Tuning a minibinder against ribosomal protein uL22c

The starting design is a helical minibinder of 76 residues that sits against a largely helical face of its target, large ribosomal subunit protein uL22c.

Target sequence: MINTKPPEIYALGQHISMSADKARRIIDRIRGRSYEETLLILELMPYRAAYPIFKLVYSAASNASYTLASNEANLVIIKAEVNEGPAIKKLKPRARGRCYPIKRPTCHITIVLKDISFYDSDSESVELNLLKKAR

Starting binder: DDDDLSPEERENKKAFKLNSKAFKLKRAIRSGASKKELKKIKKEARKIKKKAEKEFGKDSKHYGRIAKIAEQIENQ

Folding the sequences together gives this model.
């Protein structure tokens, strides 16, 4: 089979229980990073915020390994986007026997992985920098 | 809070911790570990593989992915 384009692996997280702004702060830290670096970055963050993003990246890397026989060491996050989702209204009990409405923000996260081993010598400078290991 | 996590979420949290620990060992090797430090790092990689086997079983994909990383470290 002739492959004229490197394959991309998409992962979509819908209705993630986190504000889009909070998710963007995390996503901005991992965009353009290798899979290995991404896990290390996510470990430094609070688990509750990092876990939904870890789940997406971890699942996408697993799919790449099974469908494309890709090595996880060669995976790079080439695209990461956050879109605002619908807010979910809840009533929260408060002191004095009253309930107040609260909004629970949601978001949608899109992550795209690419296996950089499919590139010859014409890969972009960003990907070359991501391949960099000092030794 | 861990009490709010489903059984699947708890399992994924354990996998996250072990994968991250394994990648930290890989990073230490890339940063220029001495021969003595490398021996210690390989020992830690074997411990991670054993813990993943105990937590997930050899038939789980979590174990397979963690073991692959640990074996890469052991082969350094």
């Amino acid at each position: 089979m002739i492959n004229t384009k490197p394959p991309e692996i998409y992962a979509l997280g819908q209705h993630i229980s986190m504000s889009a702004d909070k998710a963007r702060r995390i996503i901005d830290r991992i965009r353009g990073r290798s899979y290995e670096e991404t896990l290390l970055i996510l470990e430094l963050m609070p688990y509750r915020a990092a876990y939904p993003i870890f789940k997406l990246v971890y699942s996408a890397a697993s799919n790449a390994s099974y469908t494309l026989a890709s090595n996880e060491a060669n995976l790079v996050i080439i695209k990461a986007e956050v879109n605002e989702g619908p807010a979910i209204k809840k009533l929260k009990p408060r002191a004095r026997g009253r309930c107040y409405p609260i909004k629970r923000p949601t978001c949608h996260i899109t992550i795209v992985l690419k296996d950089i081993s499919f590139y010859d010598s014409d890969s972009e400078s960003v990907e070359l920098n991501l391949l960099k290991k000092a030794r | 809070d861990d009490d709010d996590l489903s059984p699947e979420e708890r399992e994924n949290k354990k996998a996250f911790k072990l994968n991250s620990k394994a990648f930290k060992l890989k990073r230490a090797i890339r940063s220029g570990a001495s021969k003595k430090e490398l021996k210690k790092i390989k020992k830690e990689a074997r411990k991670i593989k054993k813990k993943a086997e105990k937590e997930f079983g050899k038939d789980s994909k979590h174990y397979g992915r963690i073991a692959k990383i640990a074996e890469q470290i052991e082969n350094q």

Binder helix 1 runs from target Tyr47 and Tyr51 past Leu39 to Glu36, while helix 3 meets target Tyr58 and Glu72. All structures and binding effects here are computed, and only experiments could confirm them. Each round mutates the incumbent, the best design so far, and is judged against it. Mutations are always in the binder.

Problem. Lys61, in helix 3, only grazes target Ser62. What does Lys61 to Val do?

Solution. Predicted binding is about the same, and the incumbent stays. Valine also just brushes Ser62, so little seems to be gained or lost.

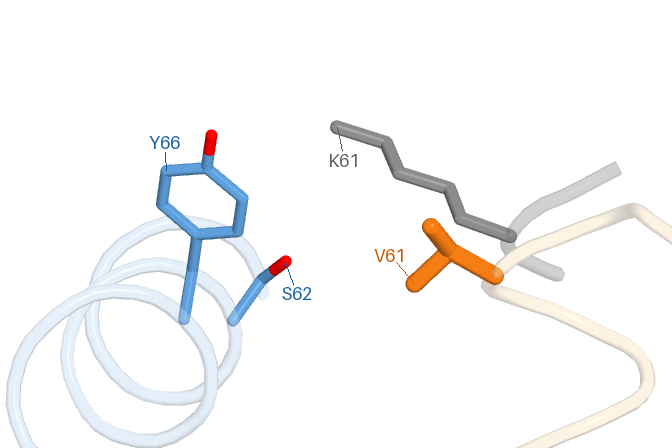
Lys61 to Val near target Ser62 and Tyr66, with the old side chain gray, the new one orange and target residues blue. The close-ups each come from a single predicted structure, whose polar contacts are dashed; the text goes by what most predictions agree on, which may be fewer bonds.

Problem. In helix 1, Glu9 rests against target Tyr51 and Lys13 against target Tyr47. What follows from Glu9 to Lys together with Lys13 to Ala?

Solution. Predicted affinity decreases, and both are dropped. The variant cannot be placed reliably on the target. Reversing a charge or shortening a side chain could disturb the tyrosine contacts, but neither mutation can be singled out.

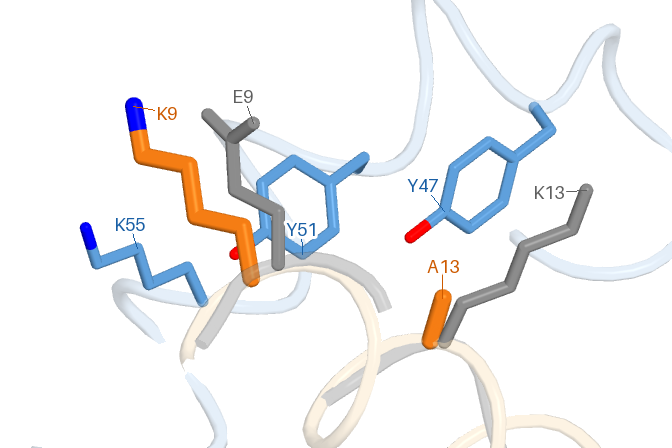
Glu9 to Lys and Lys13 to Ala, overlaid on the earlier pose, with target Tyr47, Tyr51 and Lys55.

Problem. Asn19, in helix 1, lightly touches target Leu39 and Tyr58. How does Asn19 to Gly fare?

Solution. It is expected to hurt and is discarded. No dependable binding pose emerges. Glycine may leave a gap at the interface and loosen the helix.

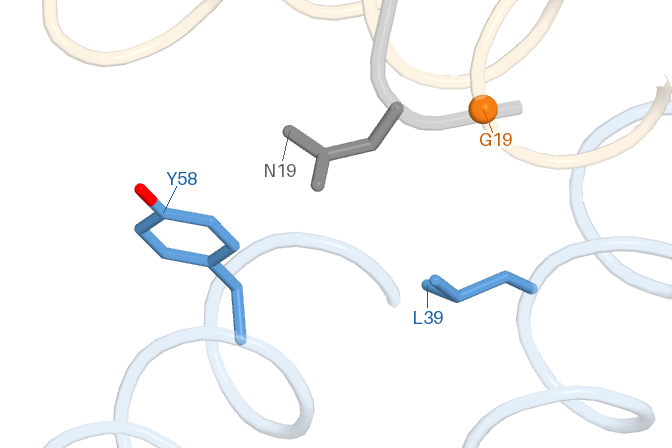
Asn19 to Gly beside target Leu39 and Tyr58.

Problem. Starting from those same light contacts, what about Asn19 to Gln?

Solution. Predicted binding is stronger, and this becomes the incumbent. Gln19 hydrogen bonds to target Tyr35 and Glu72 and nestles against Tyr35, Leu39 and Tyr58. The extra methylene probably brings the amide within reach of partners that asparagine misses. Elsewhere, binder Glu9 gains a backbone hydrogen bond to target Tyr47, while binder Ser20 and Lys26 lose their contacts with target Glu43 and Glu36.

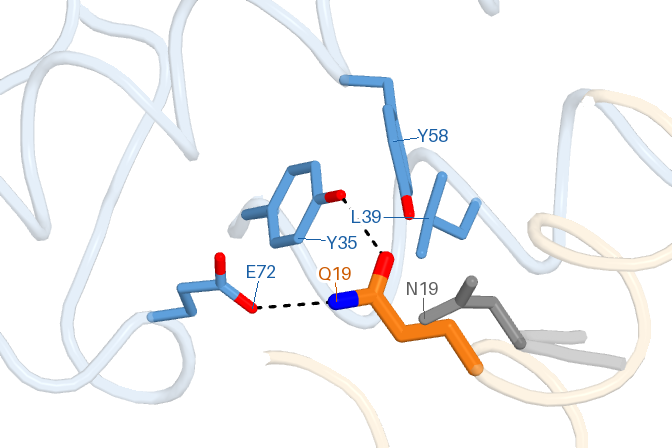
Asn19 to Gln among target Tyr35, Leu39, Tyr58 and Glu72.

Problem. Arg65, in helix 3, hydrogen bonds to target Tyr35 and the Tyr58 backbone, lies against Tyr58 and Ser62, and forms a salt bridge with Glu72. What is the effect of Arg65 to Glu?

Solution. Predicted affinity is far lower, so arginine stays. The variant has no trustworthy pose. Glutamate cannot donate those hydrogen bonds, and its charge would likely repel Glu72.

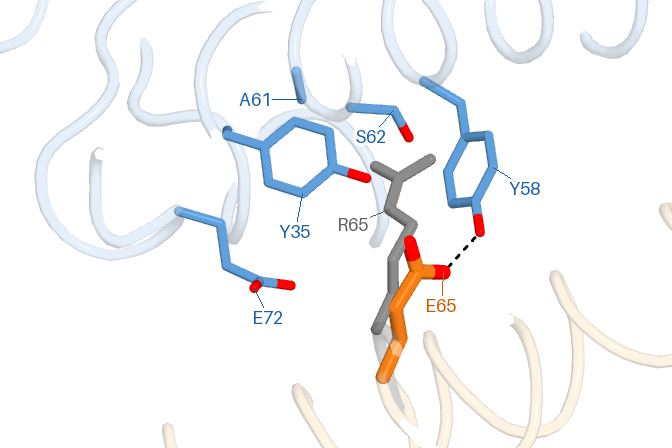
Arg65 to Glu with target Tyr35, Tyr58, Ser62 and Glu72.

Problem. Phe23, in helix 1, sits against target Tyr35, Glu36 and Leu39. How does Phe23 to Arg compare?

Solution. Predicted binding is much weaker, and the mutation is rejected. Again the binder's placement is uncertain. Despite the nearby glutamate, this patch probably needs a nonpolar side chain, since burying a charge against Tyr35 and Leu39 would be costly.

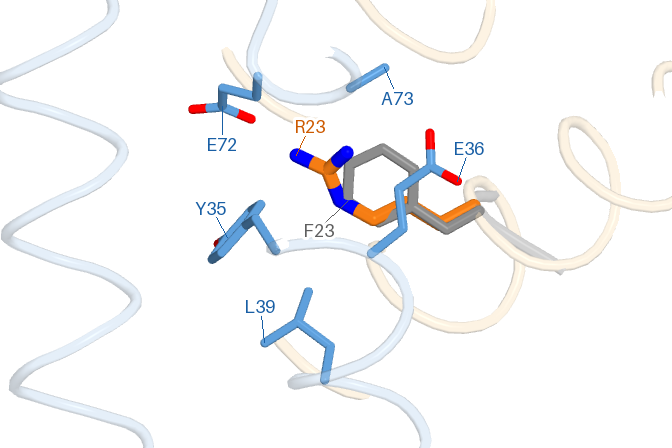
Phe23 to Arg, overlaid on the earlier pose, with target Tyr35, Glu36 and Leu39.

Problem. In the incumbent, Phe16 of helix 1 contacts target Tyr51, Phe54 and Tyr58. What happens with Phe16 to Leu?

Solution. Predicted affinity increases, and the mutation is kept. Leu16 still touches target Phe54 but now also meets Leu39, Glu43 and Tyr47. A smaller, branched side chain may fit this mostly hydrophobic hollow more comfortably than a flat ring.

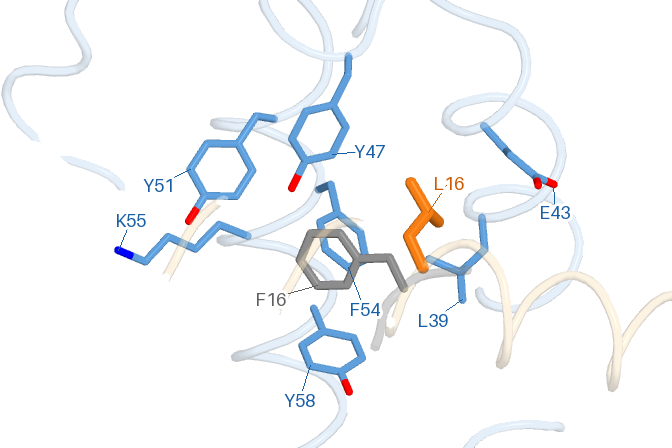
Phe16 to Leu with target Leu39, Glu43, Tyr47, Tyr51, Phe54 and Tyr58.

Problem. Asn12, in helix 1, lies against target Tyr51 and hydrogen bonds to it. What does Asn12 to Gly bring?

Solution. It is expected to help and is carried forward. Gly12 only skims target Tyr47 and Phe54. Binder Ser20 gains a hydrogen bond to the target Leu39 backbone and Lys26 regains its salt bridge to Glu36, while Gln19 loses its bond to Glu72. The contacts do not clearly explain the result, though removing the side chain may let the helix settle differently.

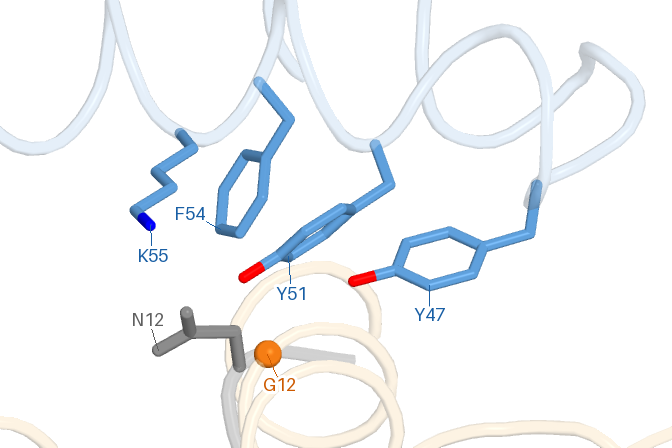
Asn12 to Gly near target Tyr47, Tyr51 and Phe54.

Problem. Lys61 now makes no lasting contact with the target. How does Lys61 to Glu perform?

Solution. Predicted affinity is essentially unchanged, and the incumbent stands. Glu61 hydrogen bonds to target Ser62, but a bond at the rim may do little more than replace one with water.

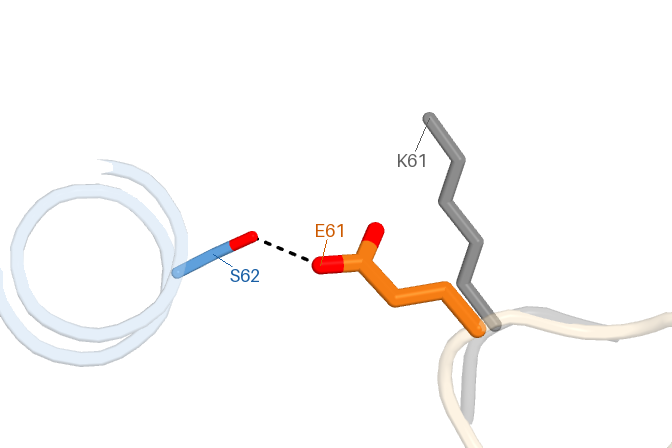
Lys61 to Glu beside target Ser62.

Problem. Ala15, in helix 1, just reaches target Tyr58, and Lys61 still lacks a steady partner. What comes of Ala15 to Val combined with Lys61 to Glu?

Solution. Predicted binding is stronger, and both join the incumbent. Val15 presses against target Phe54 and Tyr58, and Glu61 bonds to Ser62. Because Glu61 alone made little difference, valine is the likelier contributor, presumably by covering more aromatic surface. Binder Gln19 also recovers its bond to target Glu72 and Arg27 meets Leu40, while the Lys26 salt bridge lapses.

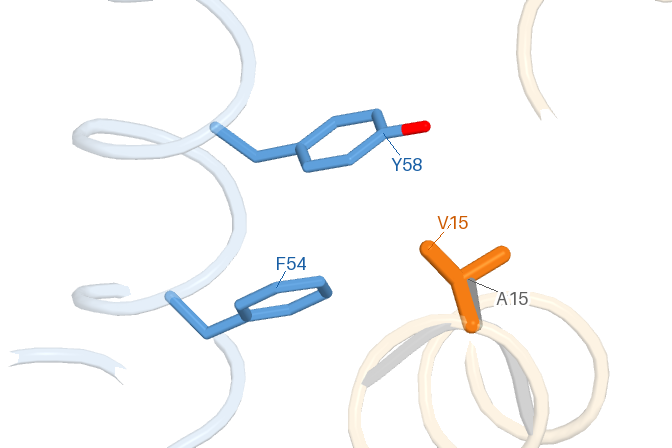
Ala15 to Val with target Phe54 and Tyr58.

Problem. Phe23 still contacts target Tyr35, Glu36 and Leu39. What about Phe23 to Leu?

Solution. Predicted binding holds about level, so phenylalanine remains. Leu23 touches target Glu36, Leu39 and Leu40. The Lys26 salt bridge returns, but Gln19 loses its hydrogen bonds and Arg27 leaves Leu40. Nonpolar bulk seems to matter more here than an aromatic ring.

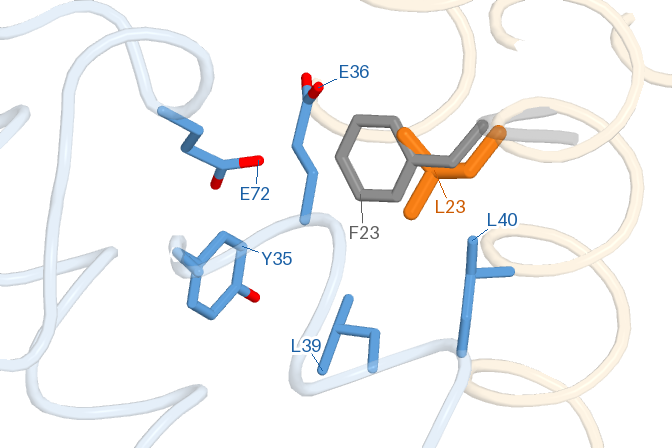
Phe23 to Leu with target Tyr35, Glu36, Leu39 and Leu40.

Problem. Asp4, in the loop before helix 1, makes a backbone hydrogen bond to target Arg48. What does Asp4 to Ser do?

Solution. Predicted affinity hardly moves, and the mutation is not kept. Ser4 retains the backbone bond and also bonds to Arg48 through its side chain, which may count for little in a flexible loop.

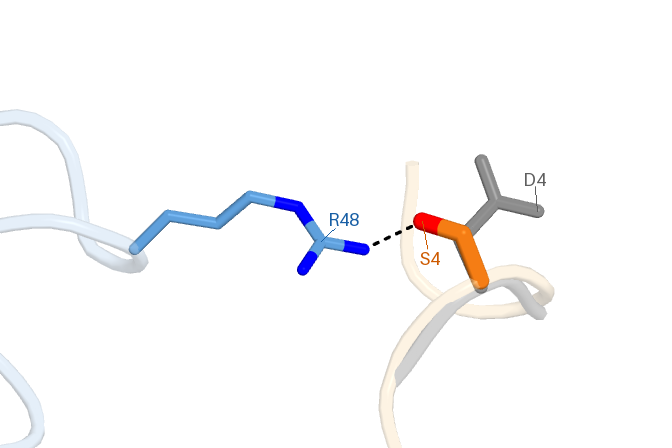
Asp4 to Ser beside target Arg48.

Problem. With the same backbone bond in place, how does Asp4 to Thr fare?

Solution. Predicted binding is again similar, and Asp4 stays. Thr4 bonds to target Arg48 through its side chain instead. The position appears tolerant of small polar residues, charged or not.

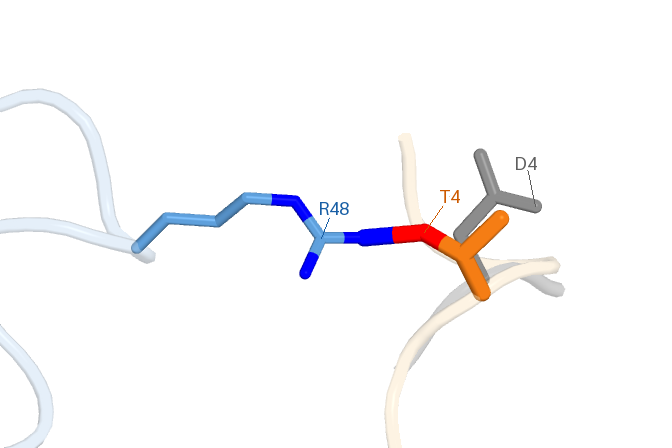
Asp4 to Thr beside target Arg48.

Problem. Phe23 lies against target Tyr35, Glu36 and Leu39, while Arg65 engages target Tyr35, Tyr58, Ser62 and Glu72. What results from Phe23 to Tyr plus Arg65 to Val?

Solution. Predicted affinity falls sharply, and the pair is dropped. Tyr23 keeps the ring's contacts and adds a hydrogen bond to target Glu72, whereas Val65 touches only Tyr58. Contacts around target Tyr47 and Tyr51 also rearrange. Losing arginine's polar network is a plausible cause, consistent with Arg65 to Glu, but neither mutation is tested alone.

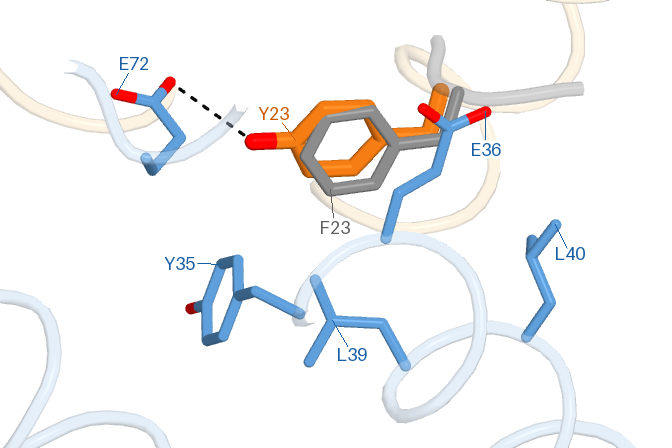
Phe23 to Tyr with target Tyr35, Glu36, Leu39 and Glu72.

Problem. Arg27, in helix 1, leans on target Leu40. What is the effect of Arg27 to Asn?

Solution. Predicted affinity is much the same, leaving the incumbent in place. Asn27 scarcely reaches Leu40, and binder Lys26 regains its salt bridge to target Glu36, perhaps compensating.

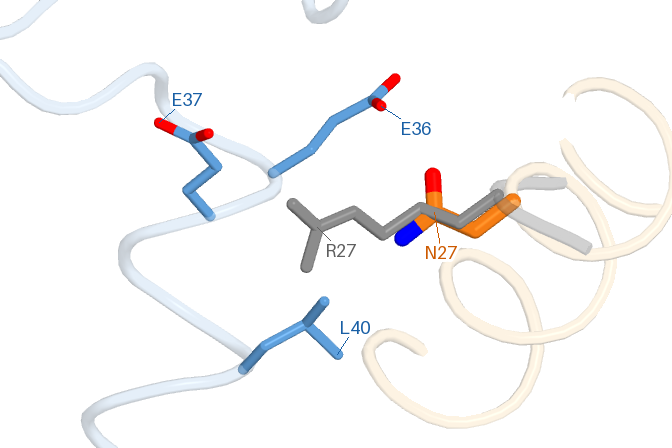
Arg27 to Asn near target Glu36, Glu37 and Leu40.

Problem. Leu16 contacts target Leu39, Glu43, Tyr47 and Phe54. How does Leu16 to Phe do in the current design?

Solution. Predicted binding is weaker, so leucine stays. The ring meets target Leu42, Glu43, Tyr47, Ala50 and Phe54. Binder Phe23 gains contact with Leu40, but Leu5 loses its contact with Tyr47 and Lys13 its backbone bond to that residue. The larger side chain may nudge the helix out of position, in keeping with the earlier preference for leucine.

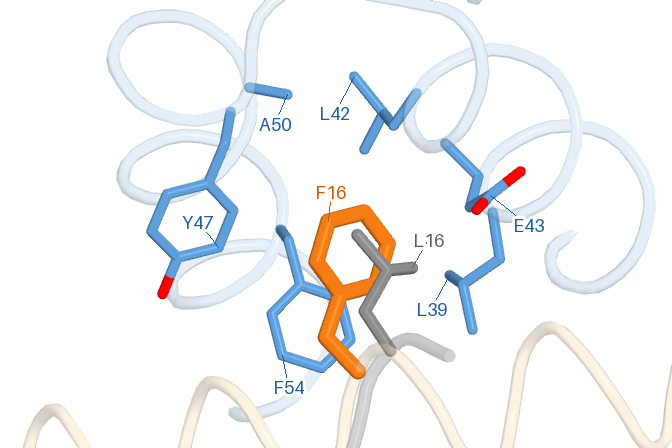
Leu16 to Phe with target Leu39, Leu42, Glu43, Tyr47, Ala50 and Phe54.

Problem. Arg27 still rests on target Leu40. What does Arg27 to Val change?

Solution. Predicted binding is roughly equal, and Arg27 remains. Val27 only grazes Leu40. Binder Phe23 picks up that contact and the Lys26 salt bridge returns, while Gln19 loses its bond to Glu72. This edge position seems undemanding.

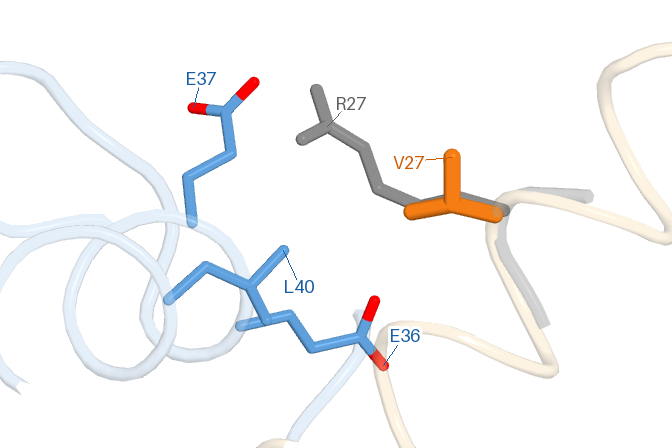
Arg27 to Val near target Glu36, Glu37 and Leu40.

The best design overall carries Asn12 to Gly, Ala15 to Val, Phe16 to Leu, Asn19 to Gln and Lys61 to Glu. Its predicted binding is far stronger than the starting design's, and its interface is modelled with confidence.

Final binder: DDDDLSPEEREGKKVLKLQSKAFKLKRAIRSGASKKELKKIKKEARKIKKKAEKEFGKDSEHYGRIAKIAEQIENQ

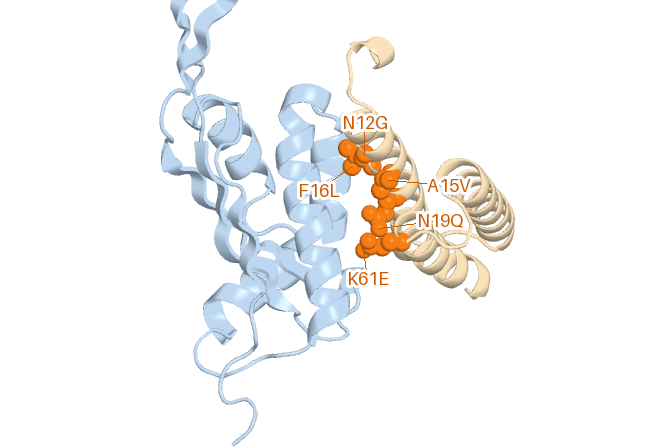
The final complex, with the target pale blue, the binder pale orange and side chains that differ from the start as orange spheres.

The predictions favor a binder that covers target Leu39, Tyr47, Phe54 and Tyr58 with well-sized nonpolar side chains: leucine rather than phenylalanine at binder position 16, probably valine at 15, and phenylalanine or leucine at 23. They also favor long polar side chains reaching target Tyr35 and Glu72, namely glutamine at 19 and arginine at 65. Glycine is preferred to asparagine at 12, while positions 4, 27 and 61 tolerate the substitutions tried. The predictions argue against glycine at 19, arginine at 23, glutamate at 65, and the pairings of Lys9 with Ala13 and Tyr23 with Val65.